A methionine projects from a helix of the target, a putative bacterial pterin-4-alpha-carbinolamine dehydratase, and side chains from both domains of an antibody Fv gather around it. The structures described here are models, and whether a swap helps or hurts binding is computed, with no experiment to confirm it.

Target: MEKHSAEKALMLMGSLNPNWRLNESATQITRRFEFADYHRTMAFVNAAAWVAHCEDHHPMMTHNYNYCEVSFWTHAIGGLSDNDFICAAKIDQVFDQQIPAEGVACAVA

Starting Fv: VH: QVQLVQSGAEVKKPGASVKVSCKASGYTFTDDLAHWVRQAPGQGLEWMGWILPDISVTNYAQKVQGRVTMTADTSTSTAYMDLRSLRSDDTAVYYCARLNSGGGLDVWGQGTTVTVSS VL: DIVMTQTPLSLSVTPGQPASISCKSSQSLRFSEDLTLLYWYLQKPGQPPQLLIYEASNRYSGVPDRFSGSGSGTDFTLKISRVEAEDVGIYYCMQVLPPPVTFGQGTKVEIK

Computed backbone of the complex, before any changes:
Amino acid sequence: MEKHSAEKALMLMGSLNPNWRLNESATQITRRFEFADYHRTMAFVNAAAWVAHCEDHHPMMTHNYNYCEVSFWTHAIGGLSDNDFICAAKIDQVFDQQIPAEGVACAVA
Amino acid sequence: QVQLVQSGAEVKKPGASVKVSCKASGYTFTDDLAHWVRQAPGQGLEWMGWILPDISVTNYAQKVQGRVTMTADTSTSTAYMDLRSLRSDDTAVYYCARLNSGGGLDVWGQGTTVTVSS
Amino acid sequence: DIVMTQTPLSLSVTPGQPASISCKSSQSLRFSEDLTLLYWYLQKPGQPPQLLIYEASNRYSGVPDRFSGSGSGTDFTLKISRVEAEDVGIYYCMQVLPPPVTFGQGTKVEIK
Repeated sequence: MEKHSAEKALMLMGSLNPNWRLNESATQITRRFEFADYHRTMAFVNAAAWVAHCEDHHPMMTHNYNYCEVSFWTHAIGGLSDNDFICAAKIDQVFDQQIPAEGVACAVA
Repeated sequence: QVQLVQSGAEVKKPGASVKVSCKASGYTFTDDLAHWVRQAPGQGLEWMGWILPDISVTNYAQKVQGRVTMTADTSTSTAYMDLRSLRSDDTAVYYCARLNSGGGLDVWGQGTTVTVSS
Repeated sequence: DIVMTQTPLSLSVTPGQPASISCKSSQSLRFSEDLTLLYWYLQKPGQPPQLLIYEASNRYSGVPDRFSGSGSGTDFTLKISRVEAEDVGIYYCMQVLPPPVTFGQGTKVEIK
């Protein structure tokens, strides 16, 4: 699997929430999510961790009492893959609350 | 060698639809964005959109949004562009092109002429 | 949308003489310190476009060294050091920063 070029990564950013940011080397995408309190922050962190588990693809997450910053990249290639964008889109869905987080389940079969 | 081969010329009436195919060979079709660009007679190049075949994500130019569907068949390495509700100003040569890492739109199909006339 | 403006729109050149084409973008095309997302294409009569220059200044594989690209930010230039008969066609600049992808209007190069 080859990492994405800057051109491909920029194009794919258009499929994500506008608050995702591409780093200068086009090897990592990051979004900061903000919350009213610690309880909501940690609920999001746990839901994001569950998405990462289901996709077998793990972001870097930094959080405190009212925010979580999520970064995706693919370690094996030192850059971005399609899976980084798939996972980022799923994290957007968790945050947007259009589909309740409790209804998100891994396919276990 | 990397190659994009498109379907043949089409003549259509206003209100009809057209589906242009673009068969890829010589590279991993699922990894690269397939772009569609058209050129009206005597005019410049106009971007229509792209598809990423691996995950079927698309992005369409606003001028054709709602009338275009871009799809890909990864088993045949073929991209498709379906344009509906054709108008006379859709008369153009339609190109597919791949976006290559670091190289822009580096490989183009030969073009498909679509003529829309009463 | 990023607007790409080319000048001149038409150019008649004596064979063997230099040619220069300008492309200006409505916004900076610099993605990073080392990367500017500006591309040059030649469309010969009856052919699809072919890539000449990628990332502002790099010649694509197989492109003769008489073609060179330069510029940064919003102002870009394509130069042909010695125009040959096979260089006839329409030249386009293109950007791929955020969508939509946009092209300049084209510069027609002819031999006089």

Residues are numbered sequentially along each chain. H: and L: mark the binder's heavy and light chains, and target residues have no prefix. The methionine, M11, shares its helix with A6, E7, K8, L10 and L12. The heavy chain reaches across to D82 and I86, and the light chain to a loop bearing L22, E24 and A26. The starting Fv is the first lead.

The first candidate carries L:P98Q, at a CDR-L3 proline with no steady target contact. The swap is computed to be favorable and is kept. The glutamine makes no steady contact either, so the contacts leave the gain unexplained.

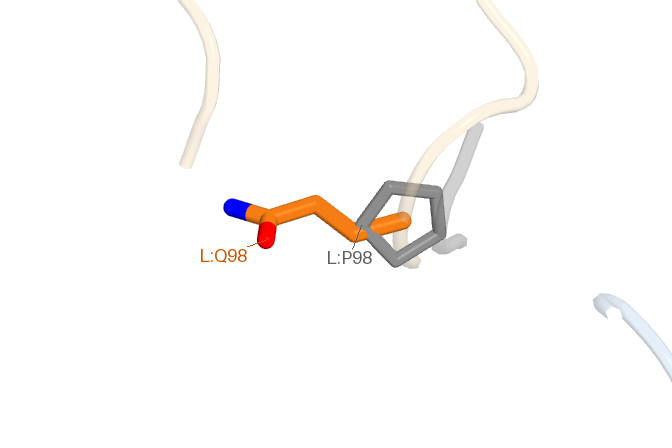
L:P98Q is shown with the old side chain gray and the new one orange; target residues, blue in the close-ups, are too distant to appear here. Throughout, dashed lines are the polar contacts of just the one model drawn; the text counts only contacts that most of the models share.

The next candidate combines H:D31S, H:L52N and L:L37I. In the current lead, H:D31 forms a backbone hydrogen bond with K8, H:L52 lies against K8 and L12, and L:L37 meets E7. The set is computed to be favorable, and all three carry forward. H:S31 keeps the backbone bond, H:N52 hydrogen-bonds to D82, and L:I37 covers E7 and L10, while packing around M11 rearranges. A polar partner for D82 may help, though this comparison cannot apportion credit.

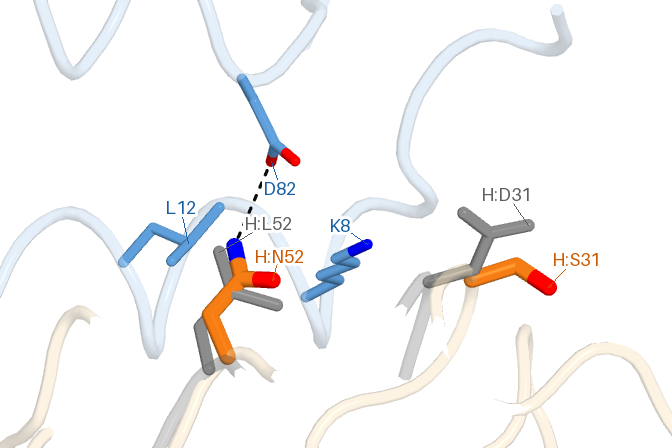
H:L52N and H:D31S are shown with target K8, L12 and D82.

H:S31D restores aspartate at the CDR-H1 position bonded to K8. The computed effect is neutral, and serine stays. The hydrogen bond persists, and its reliance on backbone probably explains the indifference to these two side chains.

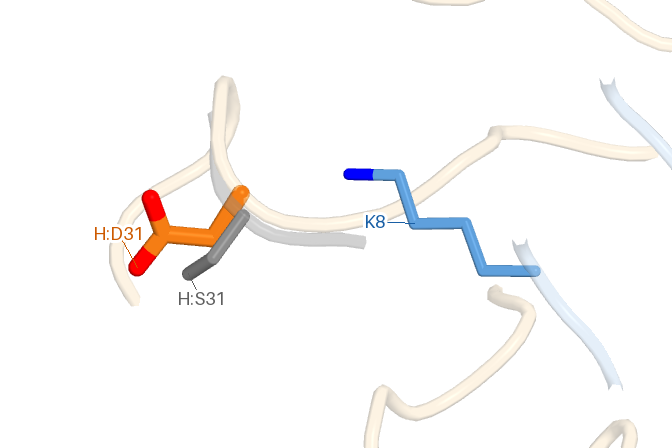
H:S31D is shown beside target K8.

In CDR-H3, H:L99V shortens a leucine resting on E7 and M11. This is computed to be strongly unfavorable. Valine retains M11 but loses E7, and L:P99 and L:V101 part from M11 as L:V96 meets it. The leucine's reach appears to matter for seating the helix between the two chains.

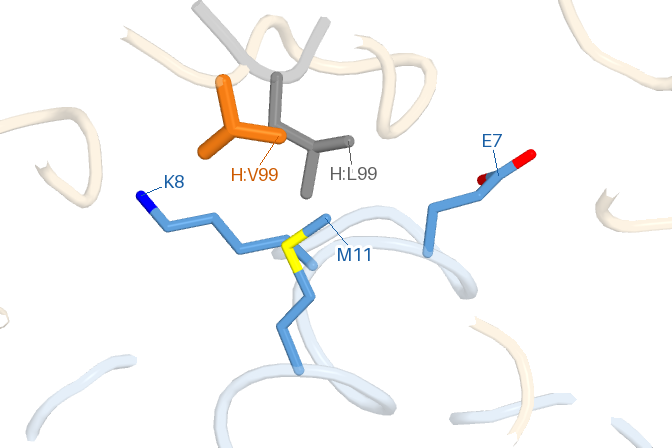
H:L99V is shown with target E7, K8 and M11.

H:N52F puts an aromatic ring in place of the CDR-H2 amide bonded to D82. The result is computed to be unfavorable. Phenylalanine spreads over K8, L12 and D82, but the hydrogen bond is gone and H:L99 loses E7 and M11. Bulk here may crowd a carboxylate and disturb the central packing.

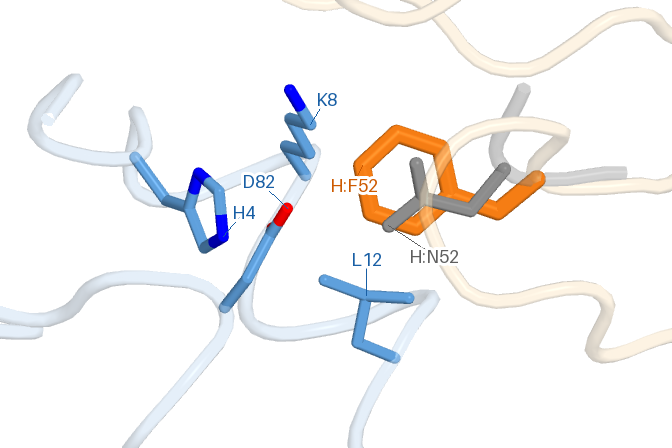
H:N52F is shown among target residues H4, K8, L12 and D82.

Another candidate joins H:D54W, H:L99Y and L:I37V. The aspartate sits near the like charge of D82, the leucine touches E7 and M11, and the isoleucine touches E7 and L10. Together the swaps are computed to be strongly unfavorable. H:W54 only grazes D82, H:Y99 keeps both partners, and L:V37 loses E7. A tyrosine may fit poorly at the center, but any of the three could contribute.

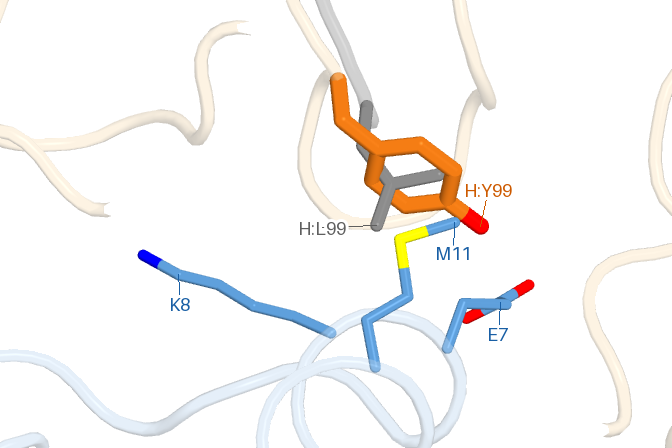
H:L99Y is shown with target E7, K8 and M11.

L:L35T alters a CDR-L1 leucine that just brushes A6 and E7. It is computed to be unfavorable, so leucine remains. Threonine has no lasting contact with the target, which suggests that even light nonpolar cover at the rim is useful.

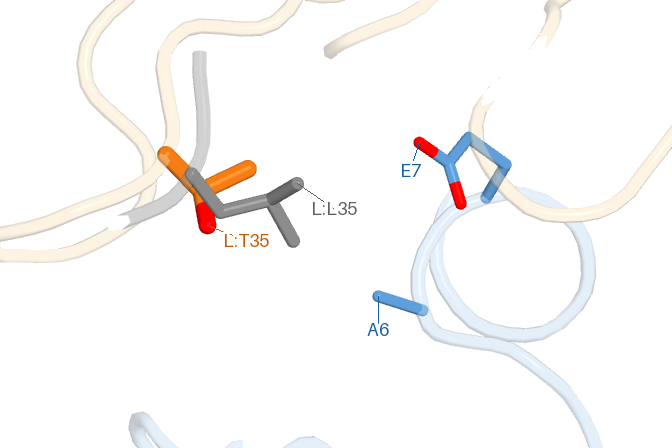
L:L35T is shown near target A6 and E7.

H:S31T, L:S32Y and L:Y39R arrive together. H:S31 has its backbone bond with K8, L:S32 skims E24, and L:Y39 hydrogen-bonds to E7. The combination is computed to be strongly unfavorable. The complex cannot be modelled reliably, so there are no new contacts to interpret, and a salt bridge from arginine to E7 cannot be assumed.

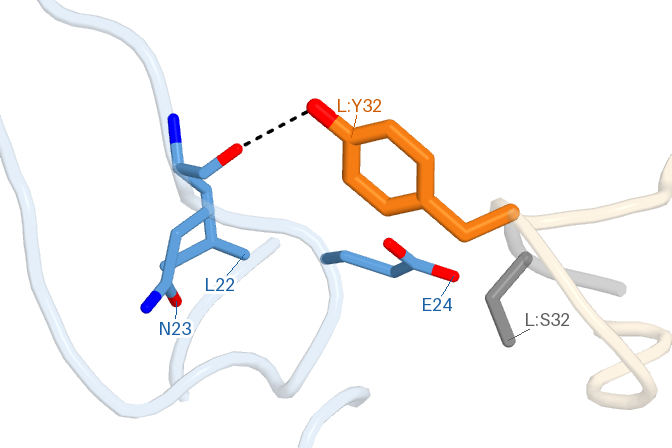
L:S32Y is shown with target L22, N23 and E24.

H:N52D turns the amide bonded to D82 into a carboxylate of similar size. Computed to be favorable, this candidate becomes the current lead. H:D52 now lies close to the like charge of D82, a contact that does not explain the gain. The nearby positive charge of K8 might compensate, although no salt bridge is established.

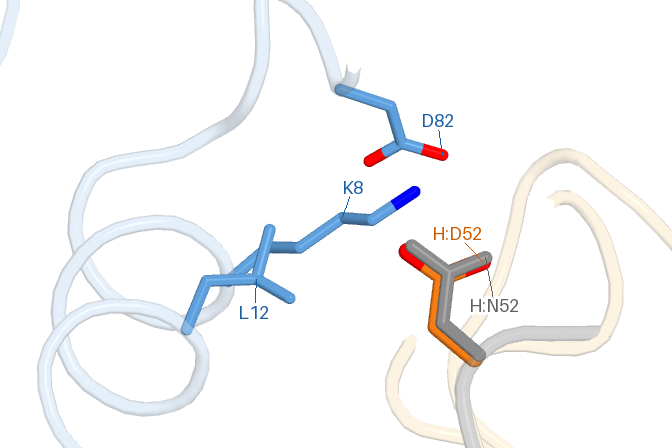
H:N52D is shown with target K8, L12 and D82.

H:S31D is tried again in this more acidic setting, replacing the serine whose position shares a backbone bond with K8. Predicted binding is essentially unchanged, and the lead stands. The bond survives once more, consistent with a minor role for the side chain.

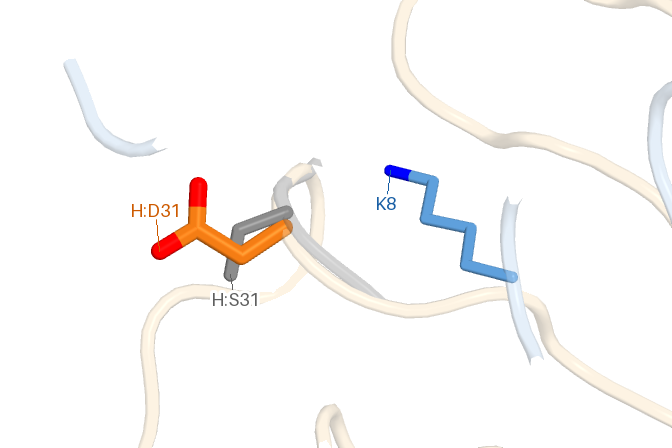
H:S31D is shown next to target K8.

H:W50V removes a large CDR-H2 ring lying against M11 and L12. The swap is computed to be neutral, and tryptophan is retained. Valine makes no steady contact, while H:D52 gains one with L12. That may offset part of the loss, or the ring may contribute less than its size implies.

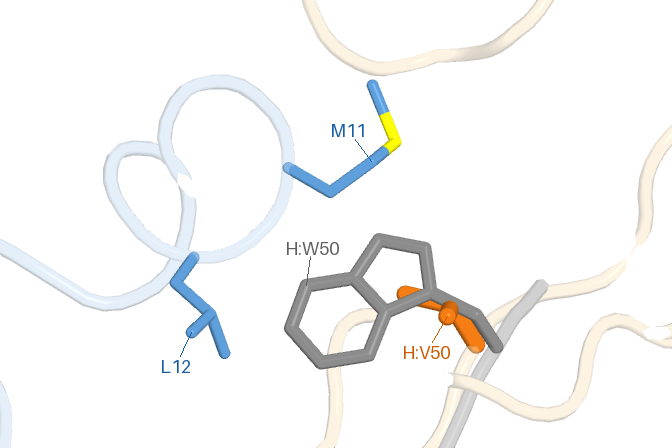
H:W50V is shown with target M11 and L12.

The following candidate carries H:D52L, H:S101Q and L:Y39W. Beforehand, H:D52 neighbors D82, H:S101 grazes S5, and L:Y39 both presses against E7 and hydrogen-bonds to it. The outcome is computed to be strongly unfavorable. H:L52 only skims K8, L12 and D82, H:Q101 reaches K8, and L:W39 touches E7 without a hydrogen bond. H:L99 also loses E7. Giving up the tyrosine hydroxyl and the small polar residue at H:52 are both plausible costs.

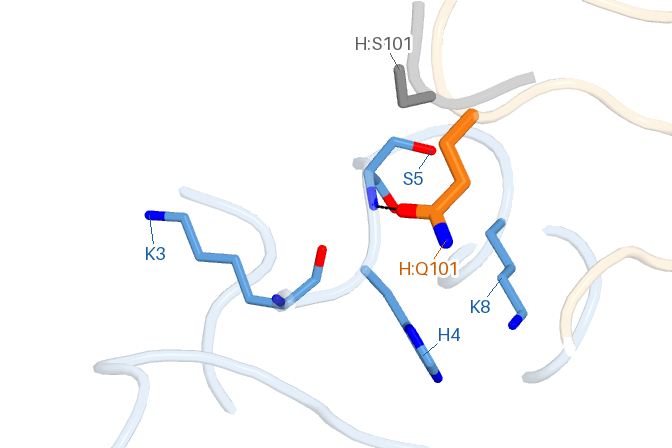
H:S101Q is shown with target residues K3, H4, S5 and K8.

L:I37L and L:V96G change two neighbors of E7, the first of which also touches L10. The pair is computed to be favorable and enters the current lead. L:L37 keeps both contacts, while L:G96 in CDR-L3 lies just within reach of L10 and M11. Removing a branched side chain may give the helix room to settle, but neither swap is tested alone.

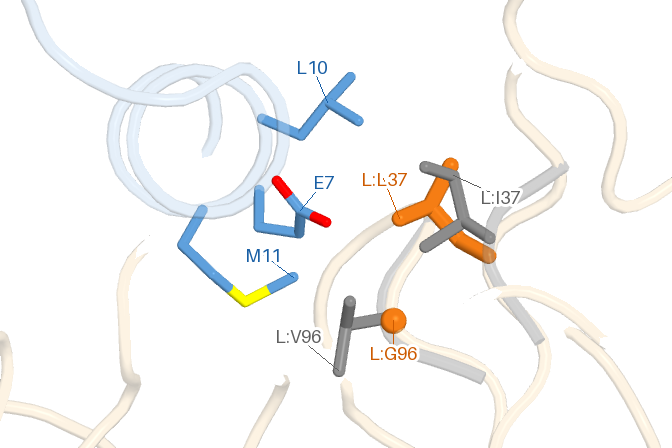
L:I37L and L:V96G are shown with target E7, L10 and M11.

L:F31I replaces the CDR-L1 ring nestled among A6, L10, L22, E24 and A26. The change is computed to be strongly unfavorable. Isoleucine holds only L10, probably because it lacks the broad, flat surface needed to span helix and loop.

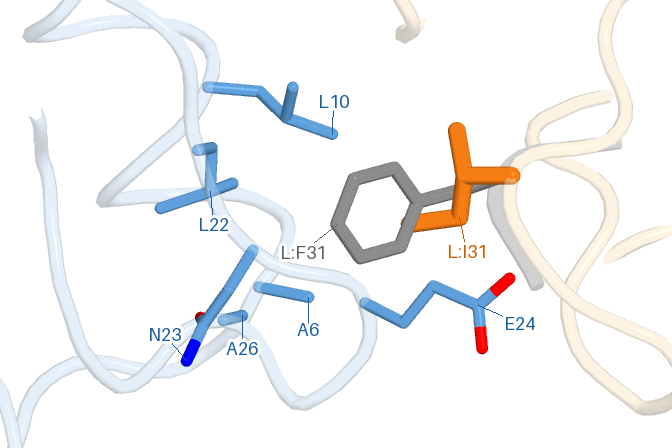
L:F31I is shown among target A6, L10, L22, N23, E24 and A26.

H:D32R, H:D54G and H:S101D redistribute charge across the heavy-chain loops. H:D32 brushes K8, H:D54 lies near D82, and H:S101 brushes S5. This set is computed to be strongly unfavorable. H:R32 still only grazes K8, H:G54 has no steady contact, and H:D101 gains a backbone hydrogen bond with S5. Elsewhere, contacts with A6, E7 and L10 are lost. Arginine near a lysine, or a loop loosened by glycine, could be responsible.

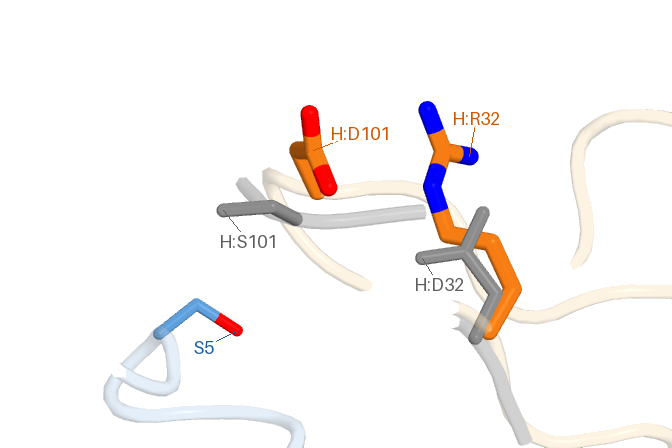
H:S101D and H:D32R are shown with target S5.

The best design is the candidate that introduces L:I37L and L:V96G. It differs from the start by H:D31S, H:L52D, L:V96G and L:P98Q, with L:37 back at leucine. It is computed to be far more favorable than the start, and its interface is modelled with confidence.

Final Fv: VH: QVQLVQSGAEVKKPGASVKVSCKASGYTFTSDLAHWVRQAPGQGLEWMGWIDPDISVTNYAQKVQGRVTMTADTSTSTAYMDLRSLRSDDTAVYYCARLNSGGGLDVWGQGTTVTVSS VL: DIVMTQTPLSLSVTPGQPASISCKSSQSLRFSEDLTLLYWYLQKPGQPPQLLIYEASNRYSGVPDRFSGSGSGTDFTLKISRVEAEDVGIYYCMQGLQPPVTFGQGTKVEIK

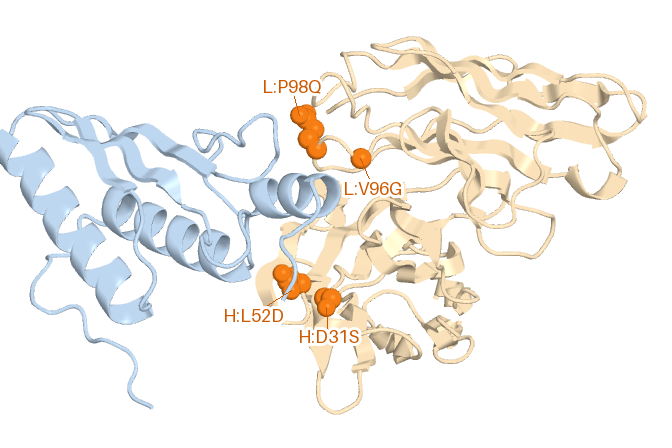
The final complex is shown with the target pale blue, the binder pale orange, and side chains that differ from the start as orange spheres.

The predictions favor a binder that surrounds M11, here with H:L33, H:H35, H:W50, L:P99 and L:V101, and grips the helix on either side. The clearest preferences are for phenylalanine at L:31 to bridge helix and loop, leucine at H:99 to reach E7, and leucine at L:35 on the rim. H:52 favors a small polar side chain, with aspartate best despite D82. Tyrosine at L:39, bonded to E7, and glycine at L:96 are supported only by combined swaps, while glutamine at L:98 helps without steady contact. H:31 accepts serine or aspartate, and H:50 tolerates valine. The predictions argue against shortening the side chains at L:31, H:99 and L:35, and against a bulky nonpolar group at H:52, even when it touches more of the target.